# A nanobody against a DUF2922 protein from Acidaminococcus

The target was a DUF2922 domain-containing protein from Acidaminococcus, or possibly one domain of it, and the binder was a 122-residue nanobody.

Target sequence: MYNKNHNLDIMFKDGYKNSRTVRIPCPKETLTAEAVTAAAQEIINLGTLLTDKNYPLVSMTSAKVKLVTDILDK

Starting nanobody: QVQLQESGGGLVQAGDSLRLSCTTSGSTSSIFLVGWFRQAPGEEREFGASINSNGVTNYADSVKGRFTISRDNAKNTVYLQMNSLKAEDTAVYYCAAVVRRGGSIFDVDTYWGQGTQVTVSS

Predicted complex (target, then binder):
Amino acid sequence: MYNKNHNLDIMFKDGYKNSRTVRIPCPKETLTAEAVTAAAQEIINLGTLLTDKNYPLVSMTSAKVKLVTDILDK
Amino acid sequence: QVQLQESGGGLVQAGDSLRLSCTTSGSTSSIFLVGWFRQAPGEEREFGASINSNGVTNYADSVKGRFTISRDNAKNTVYLQMNSLKAEDTAVYYCAAVVRRGGSIFDVDTYWGQGTQVTVSS
């Protein structure tokens, strides 16, 4: 089951004062800190996502699930 | 708790090749990534190349195709092979190691070497 009205925002750092937030829409309802940490480790280990200074990501600083509501949708 | 020592810098002519070495010591099993950065006089330190513990490499656009990063885990050494050197490559070259405290992706420290001068004359 997935949370269709939510986004998972994971903030990463590159080890040299820059950060990048990766947004994952519709996270699983059963999402755990362990699952998010494992996904973040995989993203860091793959090394394909960079900060805007082209530095590789090396750490995760936060992971937050945010409700997304269209205030024009009744 | 990680020490880094660069070597291999020097004065060379444009078009020459040079290989830099970065030897790590101390708690080296916790190293996630080793990178090479460079700093020309009056400029900010800029990223050049990196290699992570899975062997994934990244290069700045300014050095792609000319520089190659590699490592020898048996020697705890990371190499930067620099080919087709240009006057613009003149800088102090630093290696840096990103270390995970307790294996955590939340807690990293970055350790720097002292730097090695590379000077490319035309």
């Amino acid at each position: 089951m997935y949370n269709k009205n939510h986004n998972l925002d994971i903030m990463f750092k590159d080890g040299y004062k820059n950060s990048r937030t990766v947004r994952i829409p519709c996270p699983k309802e059963t999402l755990t800190a362990e699952a998010v940490t494992a996904a973040a480790q995989e993203i860091i280990n793959l090394g394909t996502l960079l900060t805007d200074k082209n530095y590789p990501l090396v750490s995760m600083t936060s992971a937050k699930v945010k409700l997304v509501t269209d205030i024009l949708d009744k | 708790q990680v020490q880094l020592q660069e070597s291999g810098g020097g004065l060379v002519q444009a078009g020459d090749s040079l290989r830099l070495s970065c030897t790590t010591s101390g708690s080296t099993s916790s190293i996630f990534l080793v990178g090479w950065f460079r700093q020309a006089p009056g400029e900010e330190r800029e990223f050049g190349a990196s290699i992570n513990s899975n062997g994934v490499t990244n290069y700045a656009d300014s050095v792609k195709g000319r520089f190659t990063i590699s490592r020898d885990n048996a020697k705890n050494t990371v190499y930067l092979q620099m080919n087709s050197l240009k006057a613009e490559d003149t800088a102090v070259y630093y290696c840096a190691a990103v270390v995970r405290r307790g294996g955590s992706i939340f807690d990293v420290d970055t350790y720097w070497g002292q730097g090695t001068q590379v000077t490319v004359s035309s």

Residues are numbered sequentially along each chain, not by an antibody scheme. Every structure here was modelled, and every verdict on binding is a prediction drawn from the modelled interface rather than a measurement.

The site on the target comprised a helical face from T37 to L46, a strand bearing V58, S59 and M60, and loops around Y16 and P56. In the starting nanobody, F32 of CDR1 and I105 of CDR3 each bridged helix and strand, while CDR2 met the end of the helix. Framework residues F37, F47 and W112 lay against the target's loops. Each mutant was made from, and compared with, the best design so far, called the reference.

## F106→M

F106, in the binder's CDR3, rested against target M60. The methionine mutant was predicted to bind far less avidly than the reference and was discarded. It could not be placed reliably on the target. A broad, rigid ring may have provided support that a flexible chain could not, although both are hydrophobic.

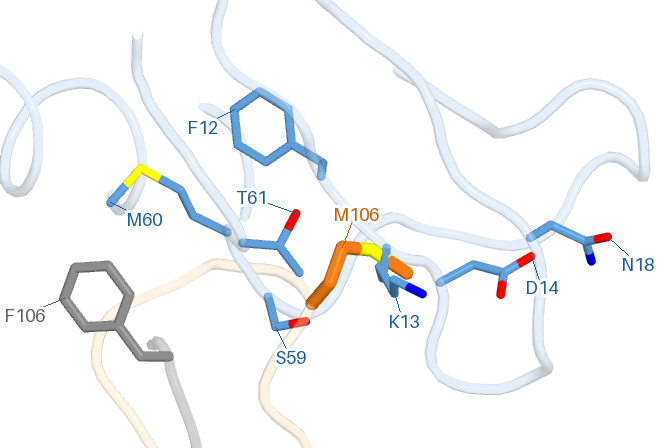
F106→M laid onto the earlier design's pose near target S59, M60 and T61, with the old side chain gray, the new one orange and target residues blue. Dashes in these pictures mark polar contacts in a single prediction; the discussion ignores those that don't recur across predictions.

## N54→G and V108→I

Binder N54, in CDR2, hydrogen-bonded to the backbone of target N45, and V108, in CDR3, touched target S59. With both mutations, predicted affinity held roughly steady, and the reference stayed. G54 made no lasting contact, I108 still met S59, and binder I105 lost its packing against target Q41. The hydrogen bond seemed dispensable, unless the two changes offset each other.

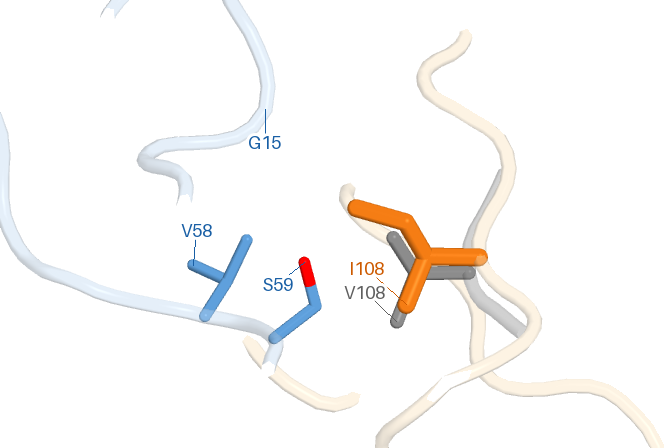
V108→I beside target G15, V58 and S59.

## V56→I

V56, in CDR2, lay against target L46 and G47. The sequence containing isoleucine was computed to bind about as tightly as before and was not adopted. I56 touched the same residues, suggesting that its extra carbon found little more to bury.

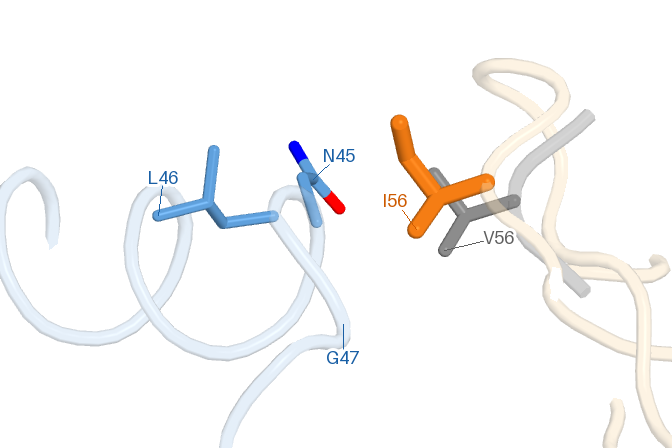
V56→I beside target N45, L46 and G47.

## G35→S

G35, in CDR1, had no steady contact with the target. The prediction was that serine strengthened binding, and this mutant became the reference. S35 made no steady contact either, but binder F37 now reached target Y16, and binder N58 reached target P56. The effect was probably indirect: replacing glycine can restrain a backbone or shift neighbouring side chains.

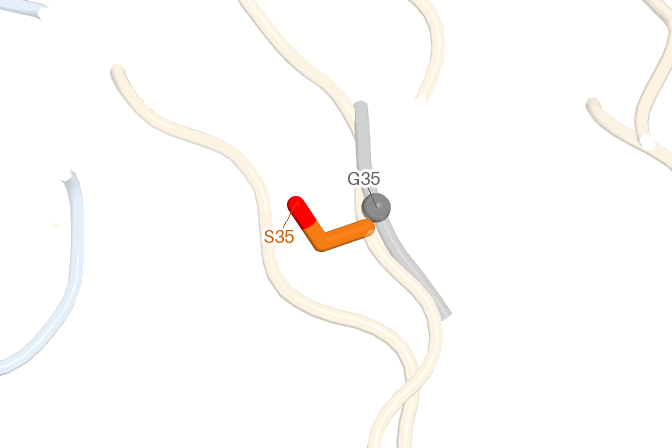
G35→S, with no target residue near enough to be drawn.

## F32→S and S50→L

Binder F32 covered target I44 and V58, while S50, in CDR2, grazed target P56. For this pair, the forecast was much looser binding, and neither mutation was kept. No dependable bound arrangement emerged. Serine may have uncovered a hydrophobic patch, or leucine may have crowded the proline, but their effects could not be separated.

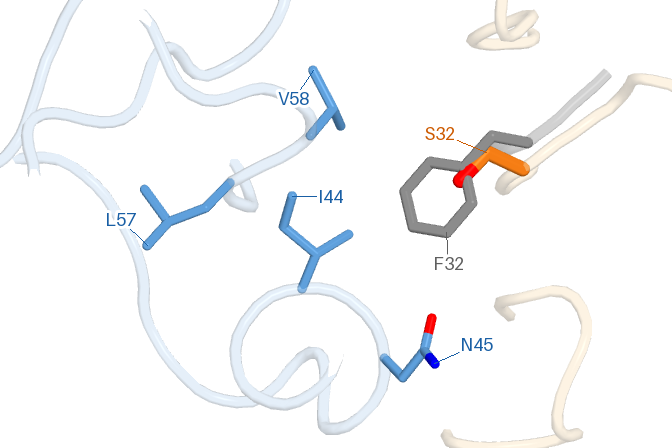
F32→S beside target I44, N45, L57 and V58.

## R100→W

R100, in CDR3, only brushed target Q41, I44, N45 and V58. With tryptophan included, the binder was expected to outbind the reference, which it replaced. W100 packed against Q41 and I44 and hydrogen-bonded to the V58 backbone. Elsewhere, binder S50 settled against target P56, binder N58 traded P56 for target L50, and binder D61 bonded to target N54. An indole plausibly suited this junction of helix and strand by combining a broad nonpolar face with a hydrogen-bond donor.

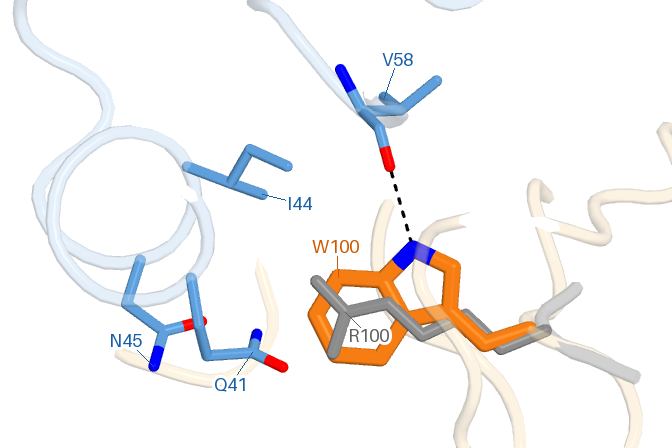
R100→W beside target Q41, I44, N45 and V58.

## F32→Q and S50→R

Binder F32 still lay over target I44 and V58, and binder S50 now rested on target P56. The double mutant was judged likely to bind far less avidly and was set aside. Its position on the target was uncertain. A polar amide over hydrophobic side chains, or a long charged residue where serine had fitted, could each have been responsible.

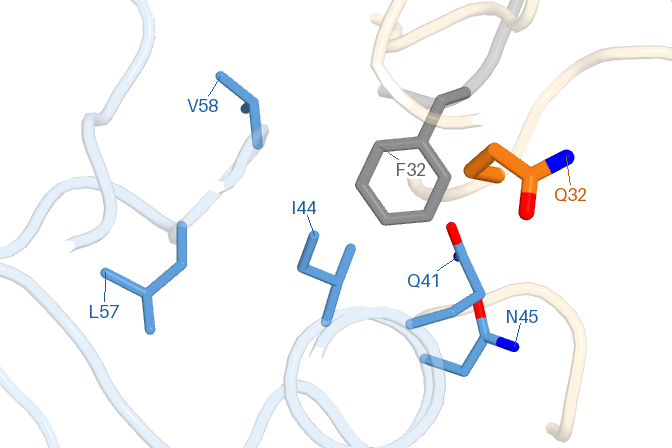
F32→Q beside target Q41, I44, N45 and V58.

## L33→E

L33, in CDR1, packed against target P56. After the change to glutamate, computed affinity remained about level, so leucine stayed. E33 only skimmed target Y16, P56 and V58. Binder S35 gained a hydrogen bond to Y16, binder A96 packed against that ring, and binder N58 moved from target L50 back to P56. Meanwhile, binder S50 and D61 lost their contacts with target P56 and N54. Gains and losses apparently balanced.

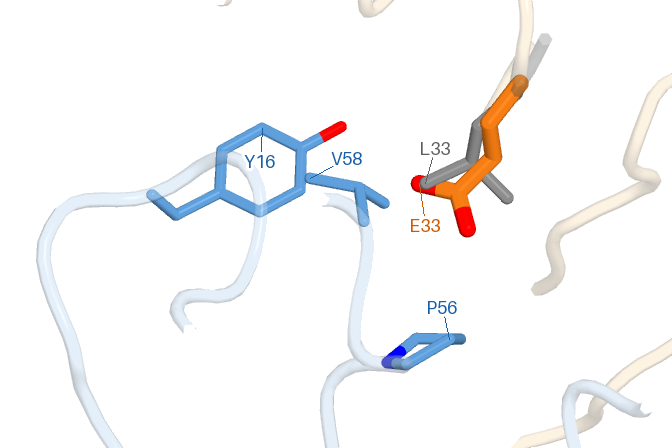
L33→E beside target Y16, P56 and V58.

## F32→E

Here binder F32, the ring over target I44 and V58, was changed alone. The glutamate-containing sequence bound much more loosely in the prediction and was rejected. E32 made only glancing contact with target N45. The likely cost was the loss of nonpolar packing, together with the difficulty of stripping water from a carboxylate beside hydrophobic residues.

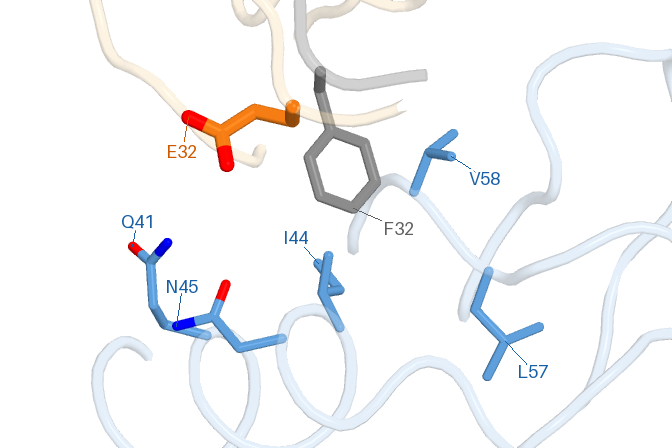
F32→E beside target Q41, I44, N45 and V58.

## W100→L

Binder W100 lay against target Q41 and I44 and bonded to the backbone of target V58. Leucine was expected to weaken binding greatly, and tryptophan was retained. The mutant had no trustworthy placement on the target. Hydrophobicity alone seemed insufficient here: leucine lacks the reach and the side-chain hydrogen-bond donor that both tryptophan and the original arginine possess.

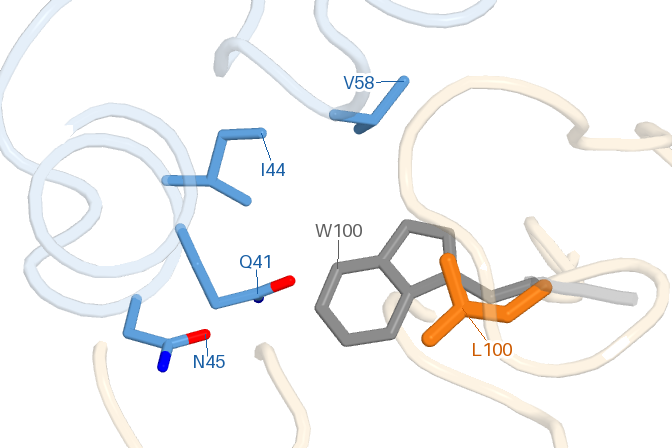
W100→L beside target Q41, I44, N45 and V58.

## N54→R and V108→H

Binder N54 bonded to the backbone of target N45, and binder V108 touched target S59. On this binder, the pair gave tighter predicted binding, and both mutations entered the reference. R54 packed against N45, while H108 contacted target K13, V58 and S59 and hydrogen-bonded to S59. Binder V56, N58 and T110 regained contacts with target L46, P56 and G15, respectively, as binder S50 and D61 lost theirs. Histidine's polar ring plausibly suited this partly polar surface better than valine or isoleucine, but neither mutation was tested alone.

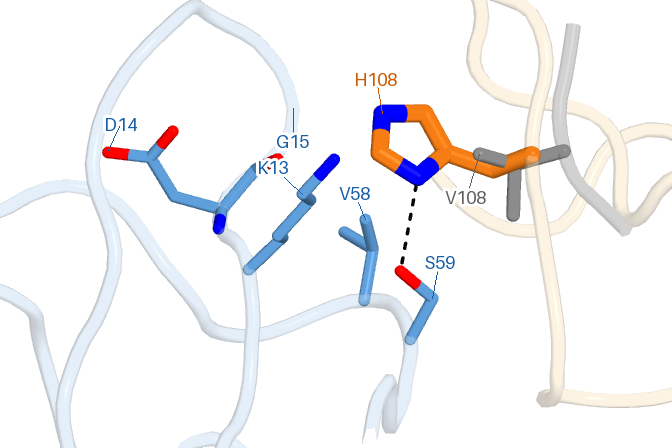
V108→H beside target K13, D14, G15, V58 and S59.

## F106→Y

Binder F106 by now touched target T37 as well as M60. With tyrosine in place, the binder was predicted to track the reference closely, and the change was not kept. Y106 preserved the packing and added a hydrogen bond to T37. Such a bond may yield little when it merely replaces bonds to water.

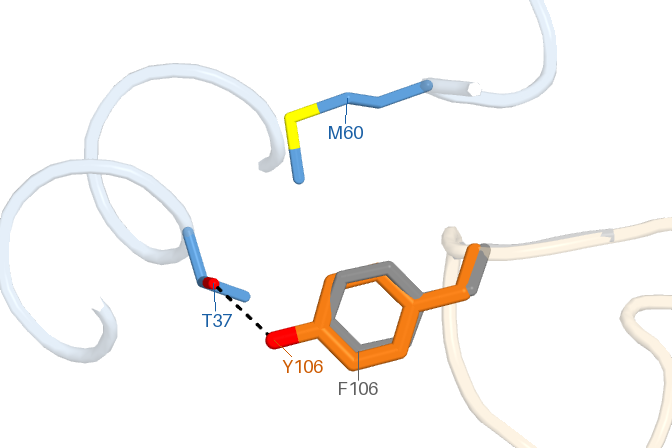
F106→Y beside target T37 and M60.

## L33→W

Binder L33 sat against target P56. The tryptophan mutant was computed to bind far less avidly than the reference and was dropped. W33 nevertheless packed against target G47, P56 and V58, so the contacts did not explain the result. Accommodating the large ring may have imposed strain.

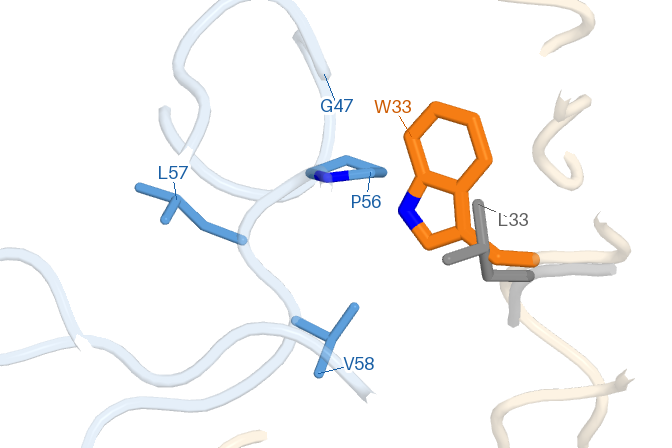
L33→W beside target G47, P56, L57 and V58.

## L33→E alongside R54 and H108

Binder L33, still against target P56, was again replaced by glutamate, now in a nanobody carrying R54 and H108. As a result, predicted affinity increased, and E33 joined the reference. It again touched target Y16, P56 and V58 only lightly, while binder S35 bonded to Y16 and binder A96 packed against it. Binder H108 also reached target G15, and binder F47 left P56.

The benefit seemed to come through neighbouring residues. The S50 and D61 contacts forfeited by the earlier glutamate mutant were already absent, which may explain why the same mutation fared differently.

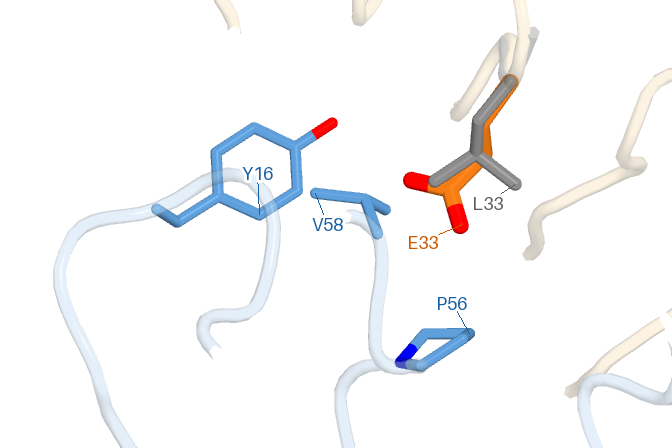
L33→E with target Y16, P56 and V58.

## A96→S

A96, in CDR3, rested against target Y16. The serine-containing sequence was modelled as binding with essentially unchanged tightness, and alanine remained. S96 kept the packing and added a hydrogen bond to Y16, perhaps just repaying the cost of desolvating its hydroxyl.

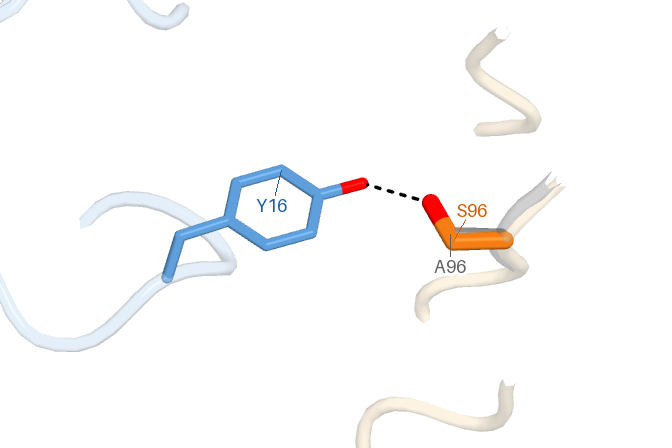
A96→S beside target Y16.

## F32→Y and T110→L

Binder F32 covered target I44 and V58, while T110, in CDR3, bonded to the backbone of target G15 and touched target Y16. The prediction was that the pair weakened binding sharply, so the reference stood. Y32 kept its packing and bonded to the I44 backbone, whereas L110 kept Y16 but lost the G15 bond. Binder A96 also lost Y16, although binder W100 recovered a lapsed contact with target Q41. Disturbance at the G15–Y16 loop was a plausible cause, but a penalty for the tyrosine hydroxyl could not be excluded.

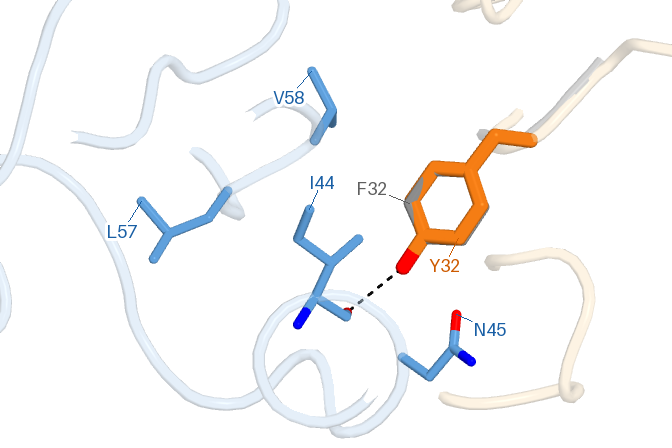
F32→Y beside target I44, N45, L57 and V58.

## H108→Y and T110→R

Binder H108 contacted target K13, G15 and V58 and bonded to target S59 and the D14 backbone. Binder T110 engaged target G15 and Y16. For this combination, computed binding was far looser, and it was discarded. Y108 packed against G15 and S59 without histidine's hydrogen bonds, while R110 preserved threonine's contacts. Binder S35 lost its bond to Y16, though binder F47 and W100 gained packing. The contacts pointed toward the loss of histidine, but arginine's bulk and charge may also have contributed.

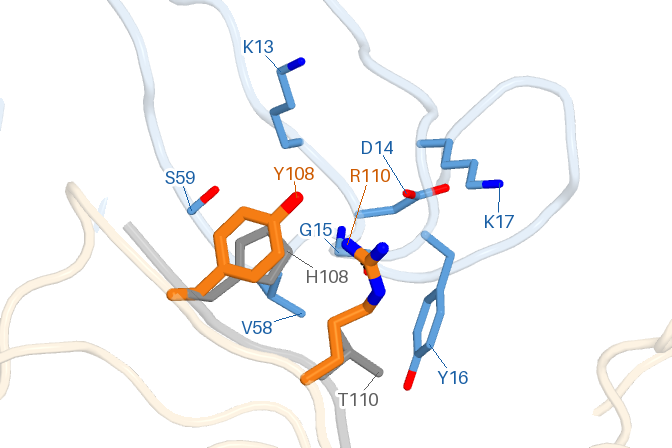
H108→Y and T110→R beside target K13, D14, G15, Y16, V58 and S59.

## F106→Y alongside E33

Binder F106, still against target T37 and M60, was changed to tyrosine in the reference carrying E33. With this mutation included, the binder was expected to stay about level with the reference, and phenylalanine was kept. Y106 again retained the packing and bonded to T37, suggesting that the ring mattered more than the hydroxyl.

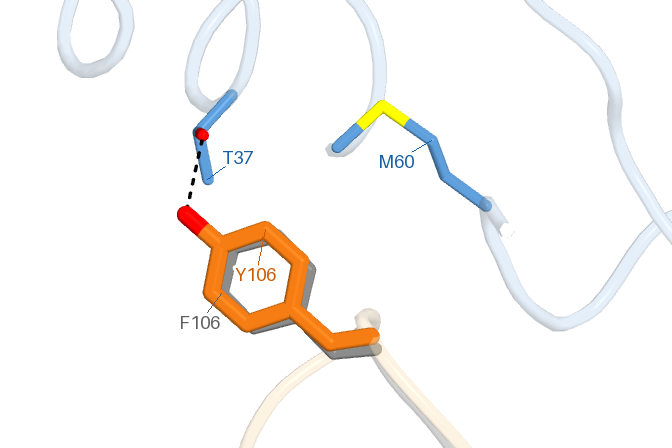
F106→Y with target T37 and M60.

## The final design: L33→E, G35→S, N54→R, R100→W and V108→H

The best design carried these five mutations. It was predicted to bind far better than the starting nanobody, and its interface was modelled with confidence.

Final nanobody: QVQLQESGGGLVQAGDSLRLSCTTSGSTSSIFEVSWFRQAPGEEREFGASINSRGVTNYADSVKGRFTISRDNAKNTVYLQMNSLKAEDTAVYYCAAVVWRGGSIFDHDTYWGQGTQVTVSS

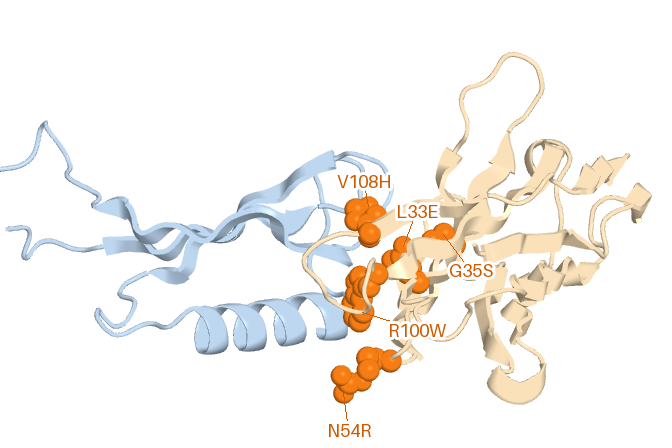
The final complex, with the target pale blue, the binder pale orange and the side chains that differ from the start as orange spheres.

## What this target wanted from a binder

The predictions favored large nonpolar side chains across the target's helix and strand. Binder F32 covered target I44 and V58, and binder I105 lay along the helix while pairing with the backbone of target M60. Binder position 106 accepted either phenylalanine or tyrosine against target T37 and M60. Position 100 preferred tryptophan, whose bond to the target V58 backbone persisted in the final design even though its helix packing did not.

Along the target's K13–Y16 stretch, the favored design used compact hydrogen-bonding residues, S35, H108 and T110, while its A96, F37 and W112 surrounded Y16. Its F37 and F47 covered target Y55, and CDR2 held target N45 to G47, with R54 favored only as tested, together with H108. Glutamate at binder position 33 helped only once that pair was present.

The predictions argued against glutamate at binder position 32, tryptophan at 33, leucine at 100 and methionine at 106. They also disfavored every paired change that removed F32 or T110, although the blame there could not be assigned. Extra hydroxyl groups at 96 and 106 formed hydrogen bonds but brought no clear gain in predicted affinity.